Antibody Fv variants against a VRR-NUC domain-containing protein

The target is a VRR-NUC domain-containing protein from a marine sediment metagenome: MTEAEFATQFEGSKKTSGLFELGGWRWCHFRPAMSQKGWRTPLSGDKGLPDYIATRRRENEYRKETLFIEIKGEGGRLTLEEKDWVADLRAAGQSVHVWWPKDYQDAQEVLLANCDFDFARVKENGRLL

The starting Fv, with heavy (HC) and light (LC) chains each numbered sequentially: VH: QVQLQESGPGLVKPSETLSLTCTVSGFPVSSDFMHWVRQAPGKGLEWLGVIVPAGNTVYNTPFTSRLTISVDTSKNQFSLKLSSVTAADTAVYYCARLGPYDSVHWGQGTLVTVSS VL: EIVLTQSPDFQSVTPKEKVTITCRASQSVYDSLHWYQQKPDQSPKLLIKHATTLESGIPSRFSGSGSGTDFTLTINSLEAEDAATYYCQQDYGFPYTFGQGTKLEIK

The two are predicted to dock like this:
Amino acid sequence: MTEAEFATQFEGSKKTSGLFELGGWRWCHFRPAMSQKGWRTPLSGDKGLPDYIATRRRENEYRKETLFIEIKGEGGRLTLEEKDWVADLRAAGQSVHVWWPKDYQDAQEVLLANCDFDFARVKENGRLL
Amino acid sequence: QVQLQESGPGLVKPSETLSLTCTVSGFPVSSDFMHWVRQAPGKGLEWLGVIVPAGNTVYNTPFTSRLTISVDTSKNQFSLKLSSVTAADTAVYYCARLGPYDSVHWGQGTLVTVSS
Amino acid sequence: EIVLTQSPDFQSVTPKEKVTITCRASQSVYDSLHWYQQKPDQSPKLLIKHATTLESGIPSRFSGSGSGTDFTLTINSLEAEDAATYYCQQDYGFPYTFGQGTKLEIK
Repeated sequence: MTEAEFATQFEGSKKTSGLFELGGWRWCHFRPAMSQKGWRTPLSGDKGLPDYIATRRRENEYRKETLFIEIKGEGGRLTLEEKDWVADLRAAGQSVHVWWPKDYQDAQEVLLANCDFDFARVKENGRLL
Repeated sequence: QVQLQESGPGLVKPSETLSLTCTVSGFPVSSDFMHWVRQAPGKGLEWLGVIVPAGNTVYNTPFTSRLTISVDTSKNQFSLKLSSVTAADTAVYYCARLGPYDSVHWGQGTLVTVSS
Repeated sequence: EIVLTQSPDFQSVTPKEKVTITCRASQSVYDSLHWYQQKPDQSPKLLIKHATTLESGIPSRFSGSGSGTDFTLTINSLEAEDAATYYCQQDYGFPYTFGQGTKLEIK
């Protein structure tokens, strides 16, 4: 499964709802765009920001309502810049998830369930223990 | 002890609405995915849909226009409504908690017959 | 939708023999494939979770193998009480789906 195909499971398509809609999340995907200087994310500053920010509009909840999410296709790897962003966001107390297609059940639990998984948990080989 | 129990009328007339309730004990109904599954006599298992803790629902494609799943957190219950029923909707209806991170639990099932 | 196809649909088997049932998914479900046993007038009973993990309280003669698209349930030495219908089920993605079932009978 490619990263673009995997992204569709979160964002949805014309025919199907994705996990963000099903879970009641407001979300944003930072996408690269072609420019005269090649592919660039239309952002300034440091490279490697997670692909998604999602926040949930829930009343009377004490749990975290904001997530940073990085997705990868099969065989994809984090860049050094992405690893640095993930580490820094986690050190600042933010909820950061990195998912491959094999992690899709974990993503469903995080985005659709009422309980949060351990946000500091990073699975070796991308699998929840 | 975790327990799920279906309740509702065993007989429904054609064109009317089938309505079932699942009473949940041992955990909050809003803390997990809650499913409905049915089985027509002599047939296989058919997943109908789910309600997630956020309150959103996902329905199996054939049922999107007729099925409503809802939750009542004050009674720790969730419900199924299937409108415009026919004889093809005669089945044993199960409520279930299907994992994978929590224990799997099924209700005992309740037979609903659609007949004049 | 992820279609699960079981084989065979029906099998008549002598006690103490080894039984294999296969389940093929129309796309990869990774290890999100589970096996159920259902006896007449009973709720489905989970046997194997995540393709290979034996559920607590299930006899060790049951085992599961496979990943991705091809999965197998094995009963190493069939007992009379194993006469039932067996289903594979995936929960990788919505809608959840079941295989059509495999009915085992004792000769």

All structures and binding outcomes here are computed predictions, not measurements.

Q: LC Y92 rests against target Y104 and hydrogen-bonds to the P101 backbone and, through its own backbone, to Q108. What does LC Y92S do?

A: The swap is predicted to be very harmful, and the starting design stays. No reliable binding pose emerges, probably because serine is too short to cover target Y104 or reach P101.

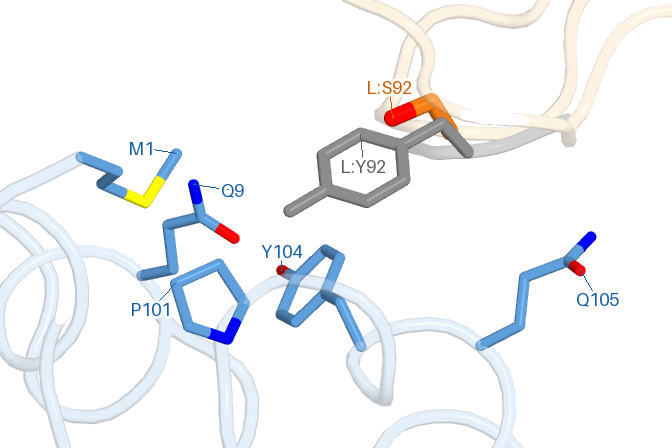
LC Y92S is overlaid on the earlier pose near target P101 and Y104, with the old side chain gray, the new orange and target residues blue. In every panel, a dashed line is a polar contact in that particular model; a bond that most other predictions lack is treated as absent in the text.

Q: HC F33 lies against target L112 and A113, while HC T57 grazes L22. How does HC F33D with HC T57L fare?

A: This candidate scores far below the start and is dropped. Its placement is uncertain. A charge beside nonpolar target L112 could be costly, though neither swap is tested alone.

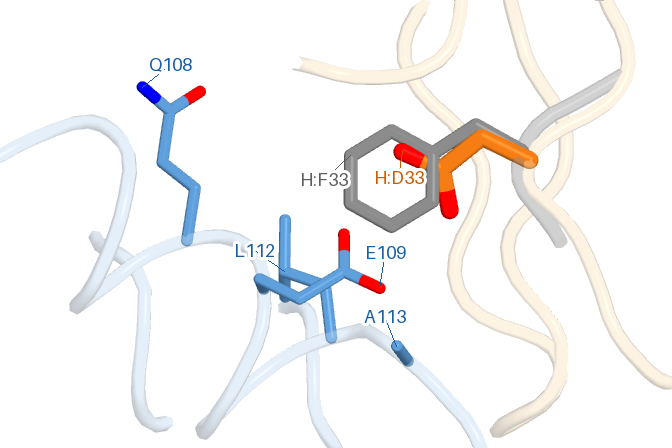
HC F33D is overlaid on the earlier pose near target L112 and A113.

Q: LC G93 only brushes target Y104 and Q108. What follows from LC G93I?

A: It far outperforms the start in silico and becomes the best design so far. Isoleucine settles against target Q9 and Y104, while HC N56 gains a hydrogen bond to the target E21 backbone and HC Y101 gains one to R127. Replacing glycine may both add contact and steady the loop.

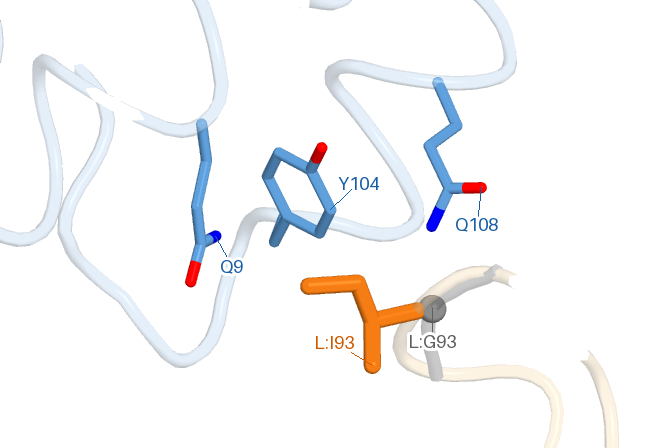
LC G93I is shown with target Q9, Y104 and Q108.

Q: HC P53 touches target L112, A113 and N114. LC Y30 hydrogen-bonds to target E74 and lies along P101 and K102. What about HC P53I with LC Y30F?

A: The pair scores far below the best design so far and is discarded. No dependable complex is modelled. Phenylalanine lacks the hydroxyl for target E74, and losing proline may reshape the HC loop, so either could be responsible.

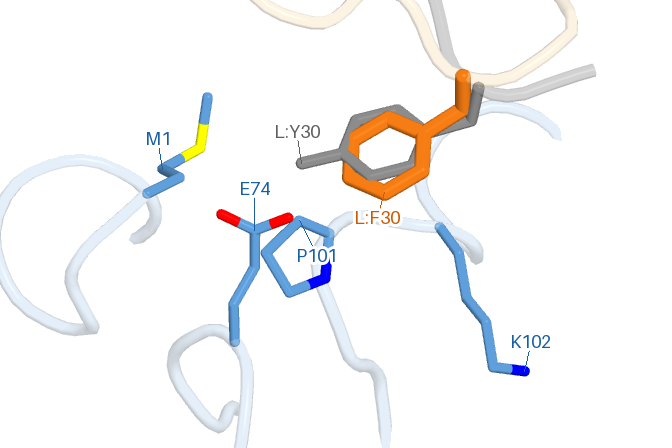
LC Y30F is shown with target E74, P101 and K102.

Q: LC I93 sits against target Q9 and Y104. How does LC I93H compare?

A: It underperforms badly in silico, so isoleucine stays. Histidine keeps target Q9 but loses Y104, and HC N56 loses its hydrogen bonds to the target backbone. A polar ring seems to fit this spot poorly.

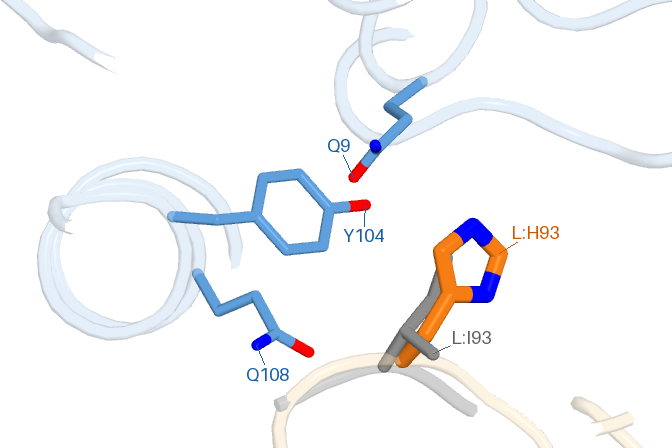
LC I93H appears beside target Q9, Y104 and Q108.

Q: LC H50 leans on target R127. What is the effect of LC H50Y?

A: The swap is predicted to be harmful and is not kept. Tyrosine contacts target Q105 instead, while HC Y101 loses its contact with Q105 and its hydrogen bonds to D106 and R127. The larger ring may displace its HC neighbour.

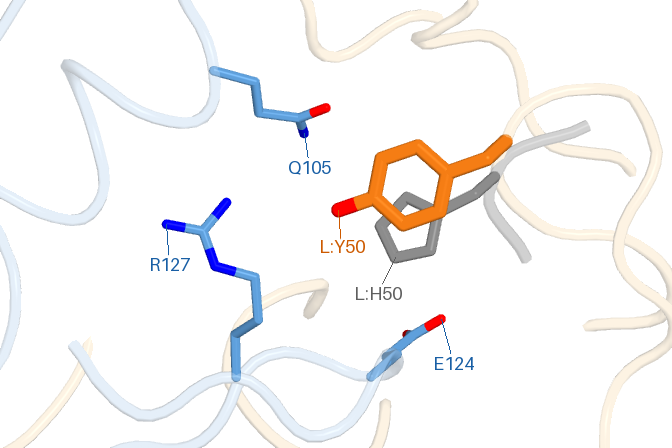
LC H50Y is drawn with target Q105, E124 and R127.

Q: LC Y96 makes only glancing contact with target Q108. What happens with LC Y96H?

A: It is predicted to be harmless but no gain, so tyrosine remains. Histidine has no lasting target contact, and HC Y101 lets go of target R127. Those contacts appear dispensable here.

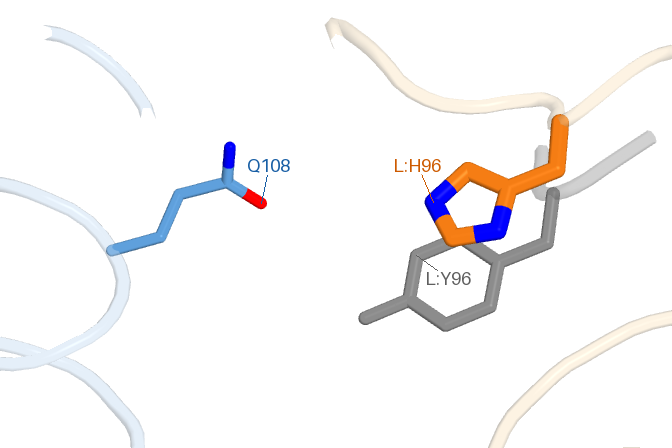
LC Y96H is shown beside target Q108.

Q: HC V52 lightly touches target L22 and L112. How does HC V52W do?

A: It scores far below the best design so far and is rejected. The Fv cannot be placed with confidence, suggesting that there is too little room for tryptophan. Light contact need not mean empty space.

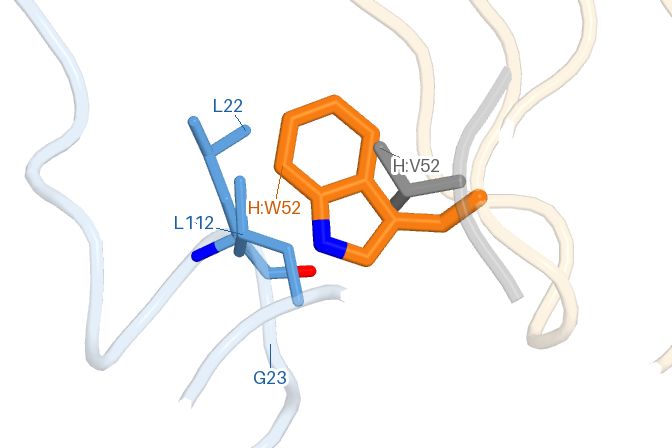
HC V52W is overlaid on the earlier pose near target L22, G23 and L112.

Q: HC S31 shares a backbone-to-backbone hydrogen bond with target N114, and LC D91 hydrogen-bonds to target Q105. What do HC S31R and LC D91N do together?

A: The pair is predicted to be helpful, and this candidate becomes the best design so far. Both bonds persist. Arginine adds a salt bridge to target D116, while asparagine nestles against Q105 and bonds through its backbone to Q108. HC P53 loses contact with target L112. Both swaps make the binder more positive, which may suit this acidic stretch of the target, but their contributions cannot be separated.

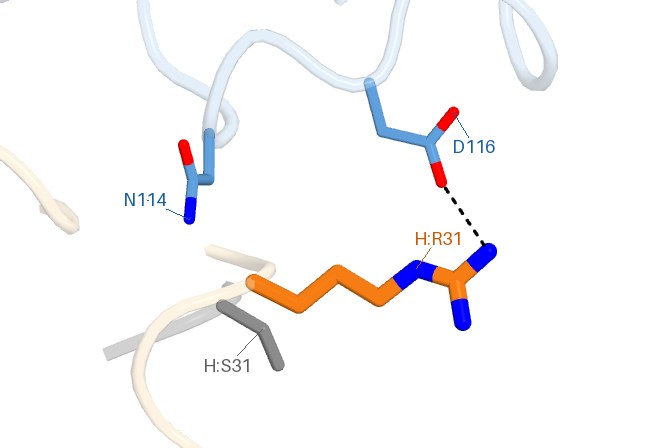
HC S31R appears with target N114 and D116.

Q: HC A54 rests on target G23. What comes of HC A54G?

A: It underperforms in silico, and alanine stays. Glycine holds no stable target contact, although HC P53 regains target L112. The methyl group probably fills a small space over target G23.

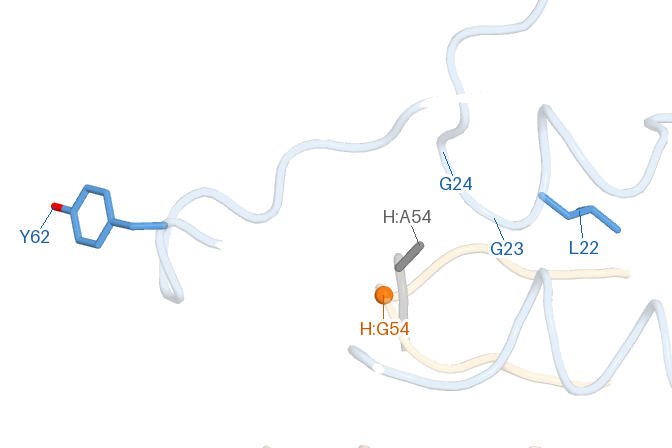
HC A54G is drawn with target L22, G23 and G24.

Q: LC Y92 now hydrogen-bonds to target Q9 as well as contacting P101, Y104 and Q108. What does LC Y92S do in this setting?

A: Again it is predicted to be very harmful and is dropped. No convincing pose is found, so the swaps carried forward apparently cannot make up for this tyrosine.

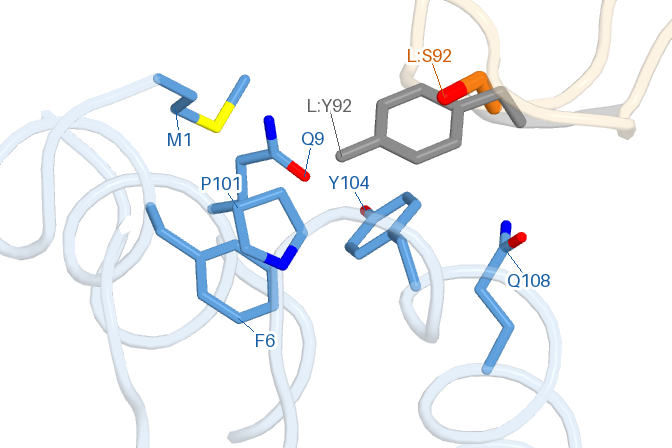
LC Y92S is shown with target Q9, P101, Y104 and Q108.

Q: HC P100 lies against target Q105. How does HC P100F fare?

A: It scores about level with the best design so far and is not adopted. The new residue's backbone hydrogen-bonds to target E109, while LC I93 loses contact with target Y104. Gains and losses may cancel.

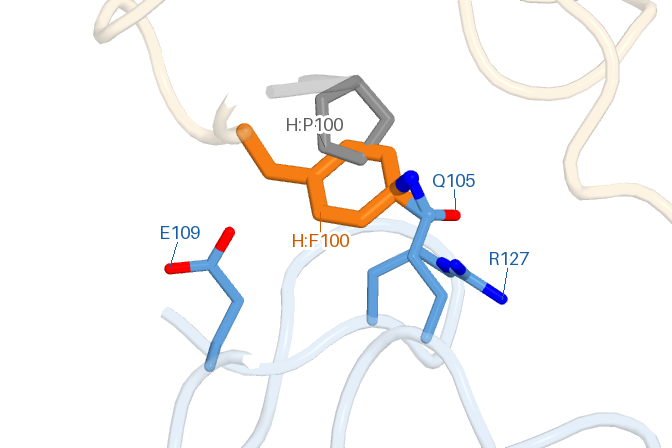
HC P100F appears near target Q105, E109 and R127.

Q: LC N91 bonds to target Q105 and Q108, and LC F94 covers target L22 and L112. What results from LC N91R with LC F94H?

A: The candidate underperforms severely in silico and is set aside. Its pose is unresolved. Arginine might crowd the target glutamines, or histidine might suit the leucines poorly, and the pairing leaves both possibilities open.

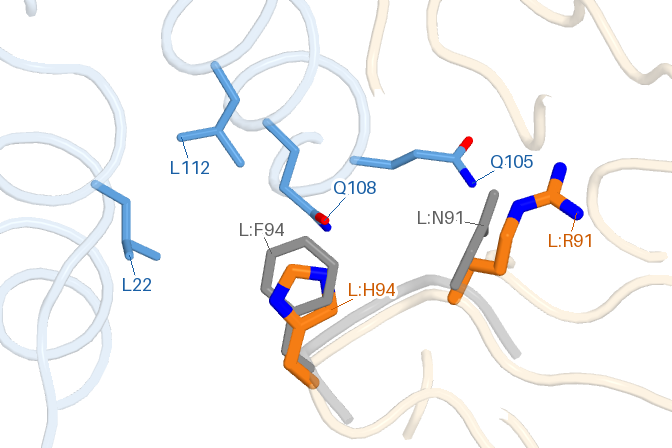
LC N91R and LC F94H are overlaid on the earlier pose near target L22, Q105, Q108 and L112.

Q: HC Y101 now touches target K123. What does HC Y101R change?

A: The swap is predicted to be harmless, with no advantage, so tyrosine stays. Arginine forms a salt bridge with target E109 and contacts F117 and L128, but LC H50 and LC N91 lose their hydrogen bonds to target Q105. That loss plausibly offsets the new charge pair.

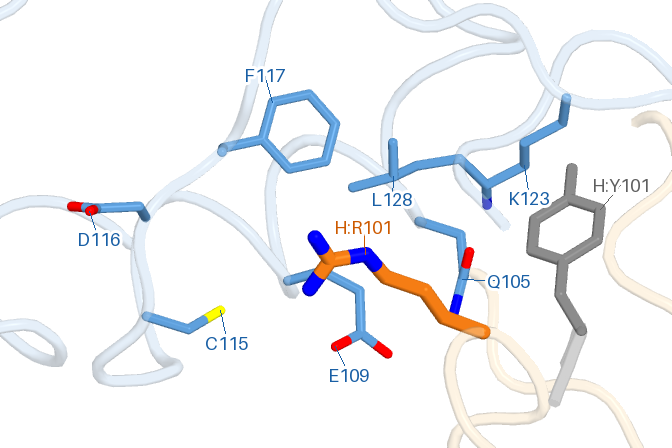
HC Y101R is drawn with target E109, F117, K123 and L128.

Q: HC P100 contacts target Q105, while LC Y30 engages target E74, P101 and K102. How does HC P100Y with LC Y30E compare?

A: It scores far below the best design so far and is discarded. No trustworthy pose results. Since phenylalanine is tolerated at HC 100, suspicion falls on LC Y30E, which removes a ring and puts an acid near target E74, but that swap is never isolated.

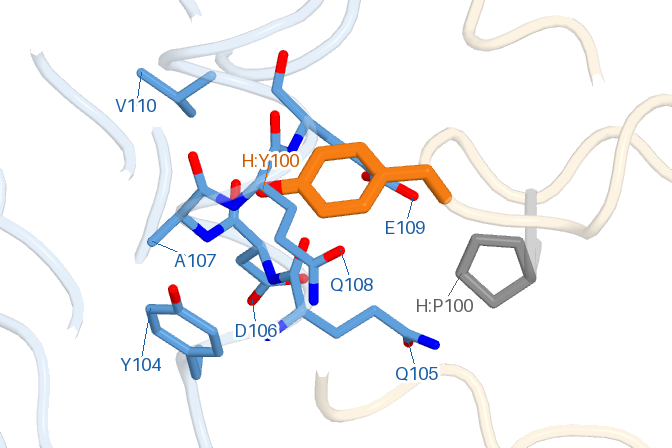
HC P100Y is overlaid on the earlier pose near target Q105, Q108 and E109.

Q: LC Y96 now hydrogen-bonds to target Q108. What is the effect of LC Y96N?

A: It is predicted to be harmful and is not kept. Asparagine makes no consistent target contact. HC R31 loses its bond to target N114 and HC N56 its bonds to E21 and L22, although new backbone bonds form elsewhere. Given the earlier tolerance of histidine, a ring here may help position the surrounding loops.

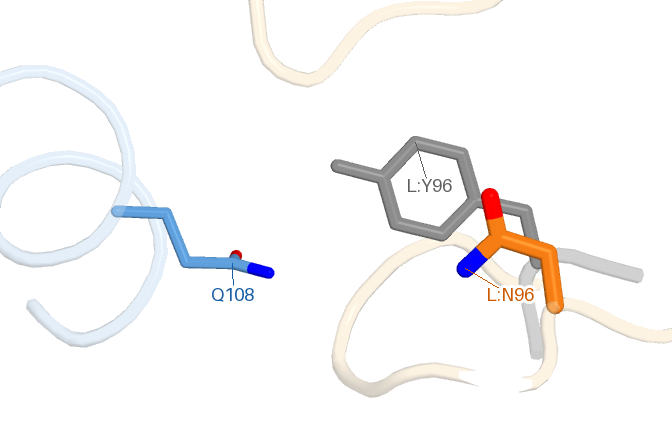
LC Y96N appears beside target Q108.

Q: HC F33 spans target Q108, E109, L112 and A113, and LC I93 meets target Q9 and Y104. What about HC F33T with LC I93A?

A: The candidate performs about the same in silico and is not adopted. Threonine retains only target L112, and alanine just skims Q108. The contacts do not explain why so much lost packing costs so little.

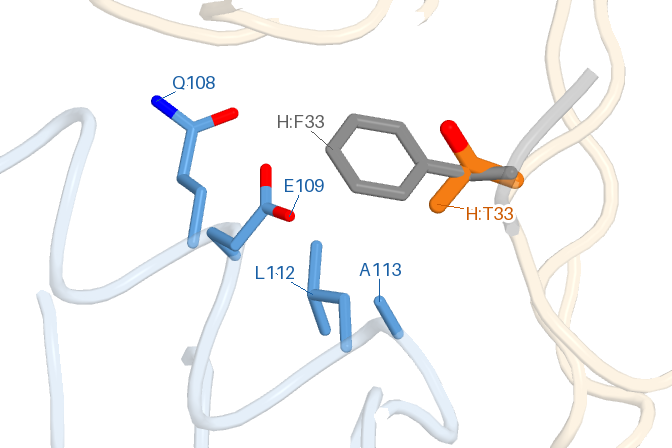
HC F33T is shown with target Q108, E109, L112 and A113.

The best design overall carries HC S31R, LC D91N and LC G93I, and far outperforms the start in silico: VH: QVQLQESGPGLVKPSETLSLTCTVSGFPVSRDFMHWVRQAPGKGLEWLGVIVPAGNTVYNTPFTSRLTISVDTSKNQFSLKLSSVTAADTAVYYCARLGPYDSVHWGQGTLVTVSS VL: EIVLTQSPDFQSVTPKEKVTITCRASQSVYDSLHWYQQKPDQSPKLLIKHATTLESGIPSRFSGSGSGTDFTLTINSLEAEDAATYYCQQNYIFPYTFGQGTKLEIK

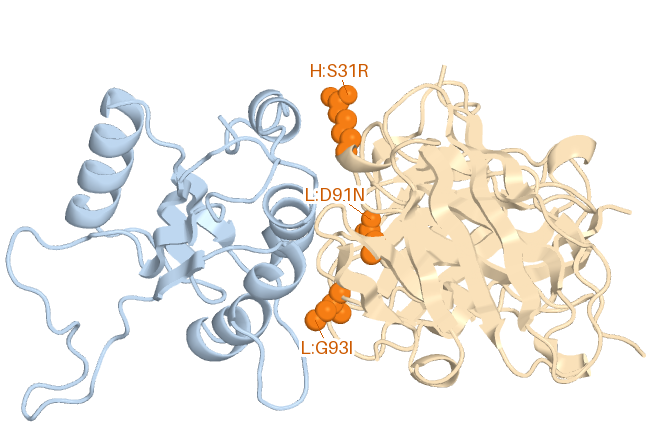
The final complex is shown with the target pale blue, the binder pale orange and the side chains of HC S31R, LC D91N and LC G93I as orange spheres.

The predictions favor a binder that follows the target helix from P101 to L112 and also covers L22 and G23. The clearest requirement is tyrosine at LC 92, against target Y104 and the P101 backbone. At LC 93 they favor an aliphatic residue over glycine or histidine, with alanine tolerated in place of isoleucine in one paired swap. They also prefer a ring at LC 96, histidine over tyrosine at LC 50, and small nonpolar side chains at HC 52 and HC 54.

Paired swaps give less certain support to tyrosine at LC 30 by target E74, phenylalanine at LC 94 over target L22 and L112, asparagine at LC 91 by target Q105, and arginine at HC 31 facing target D116. The predictions argue against great bulk at HC 52 and against trimming LC Y92 or HC A54, and more tentatively against acids at HC 33 or LC 30.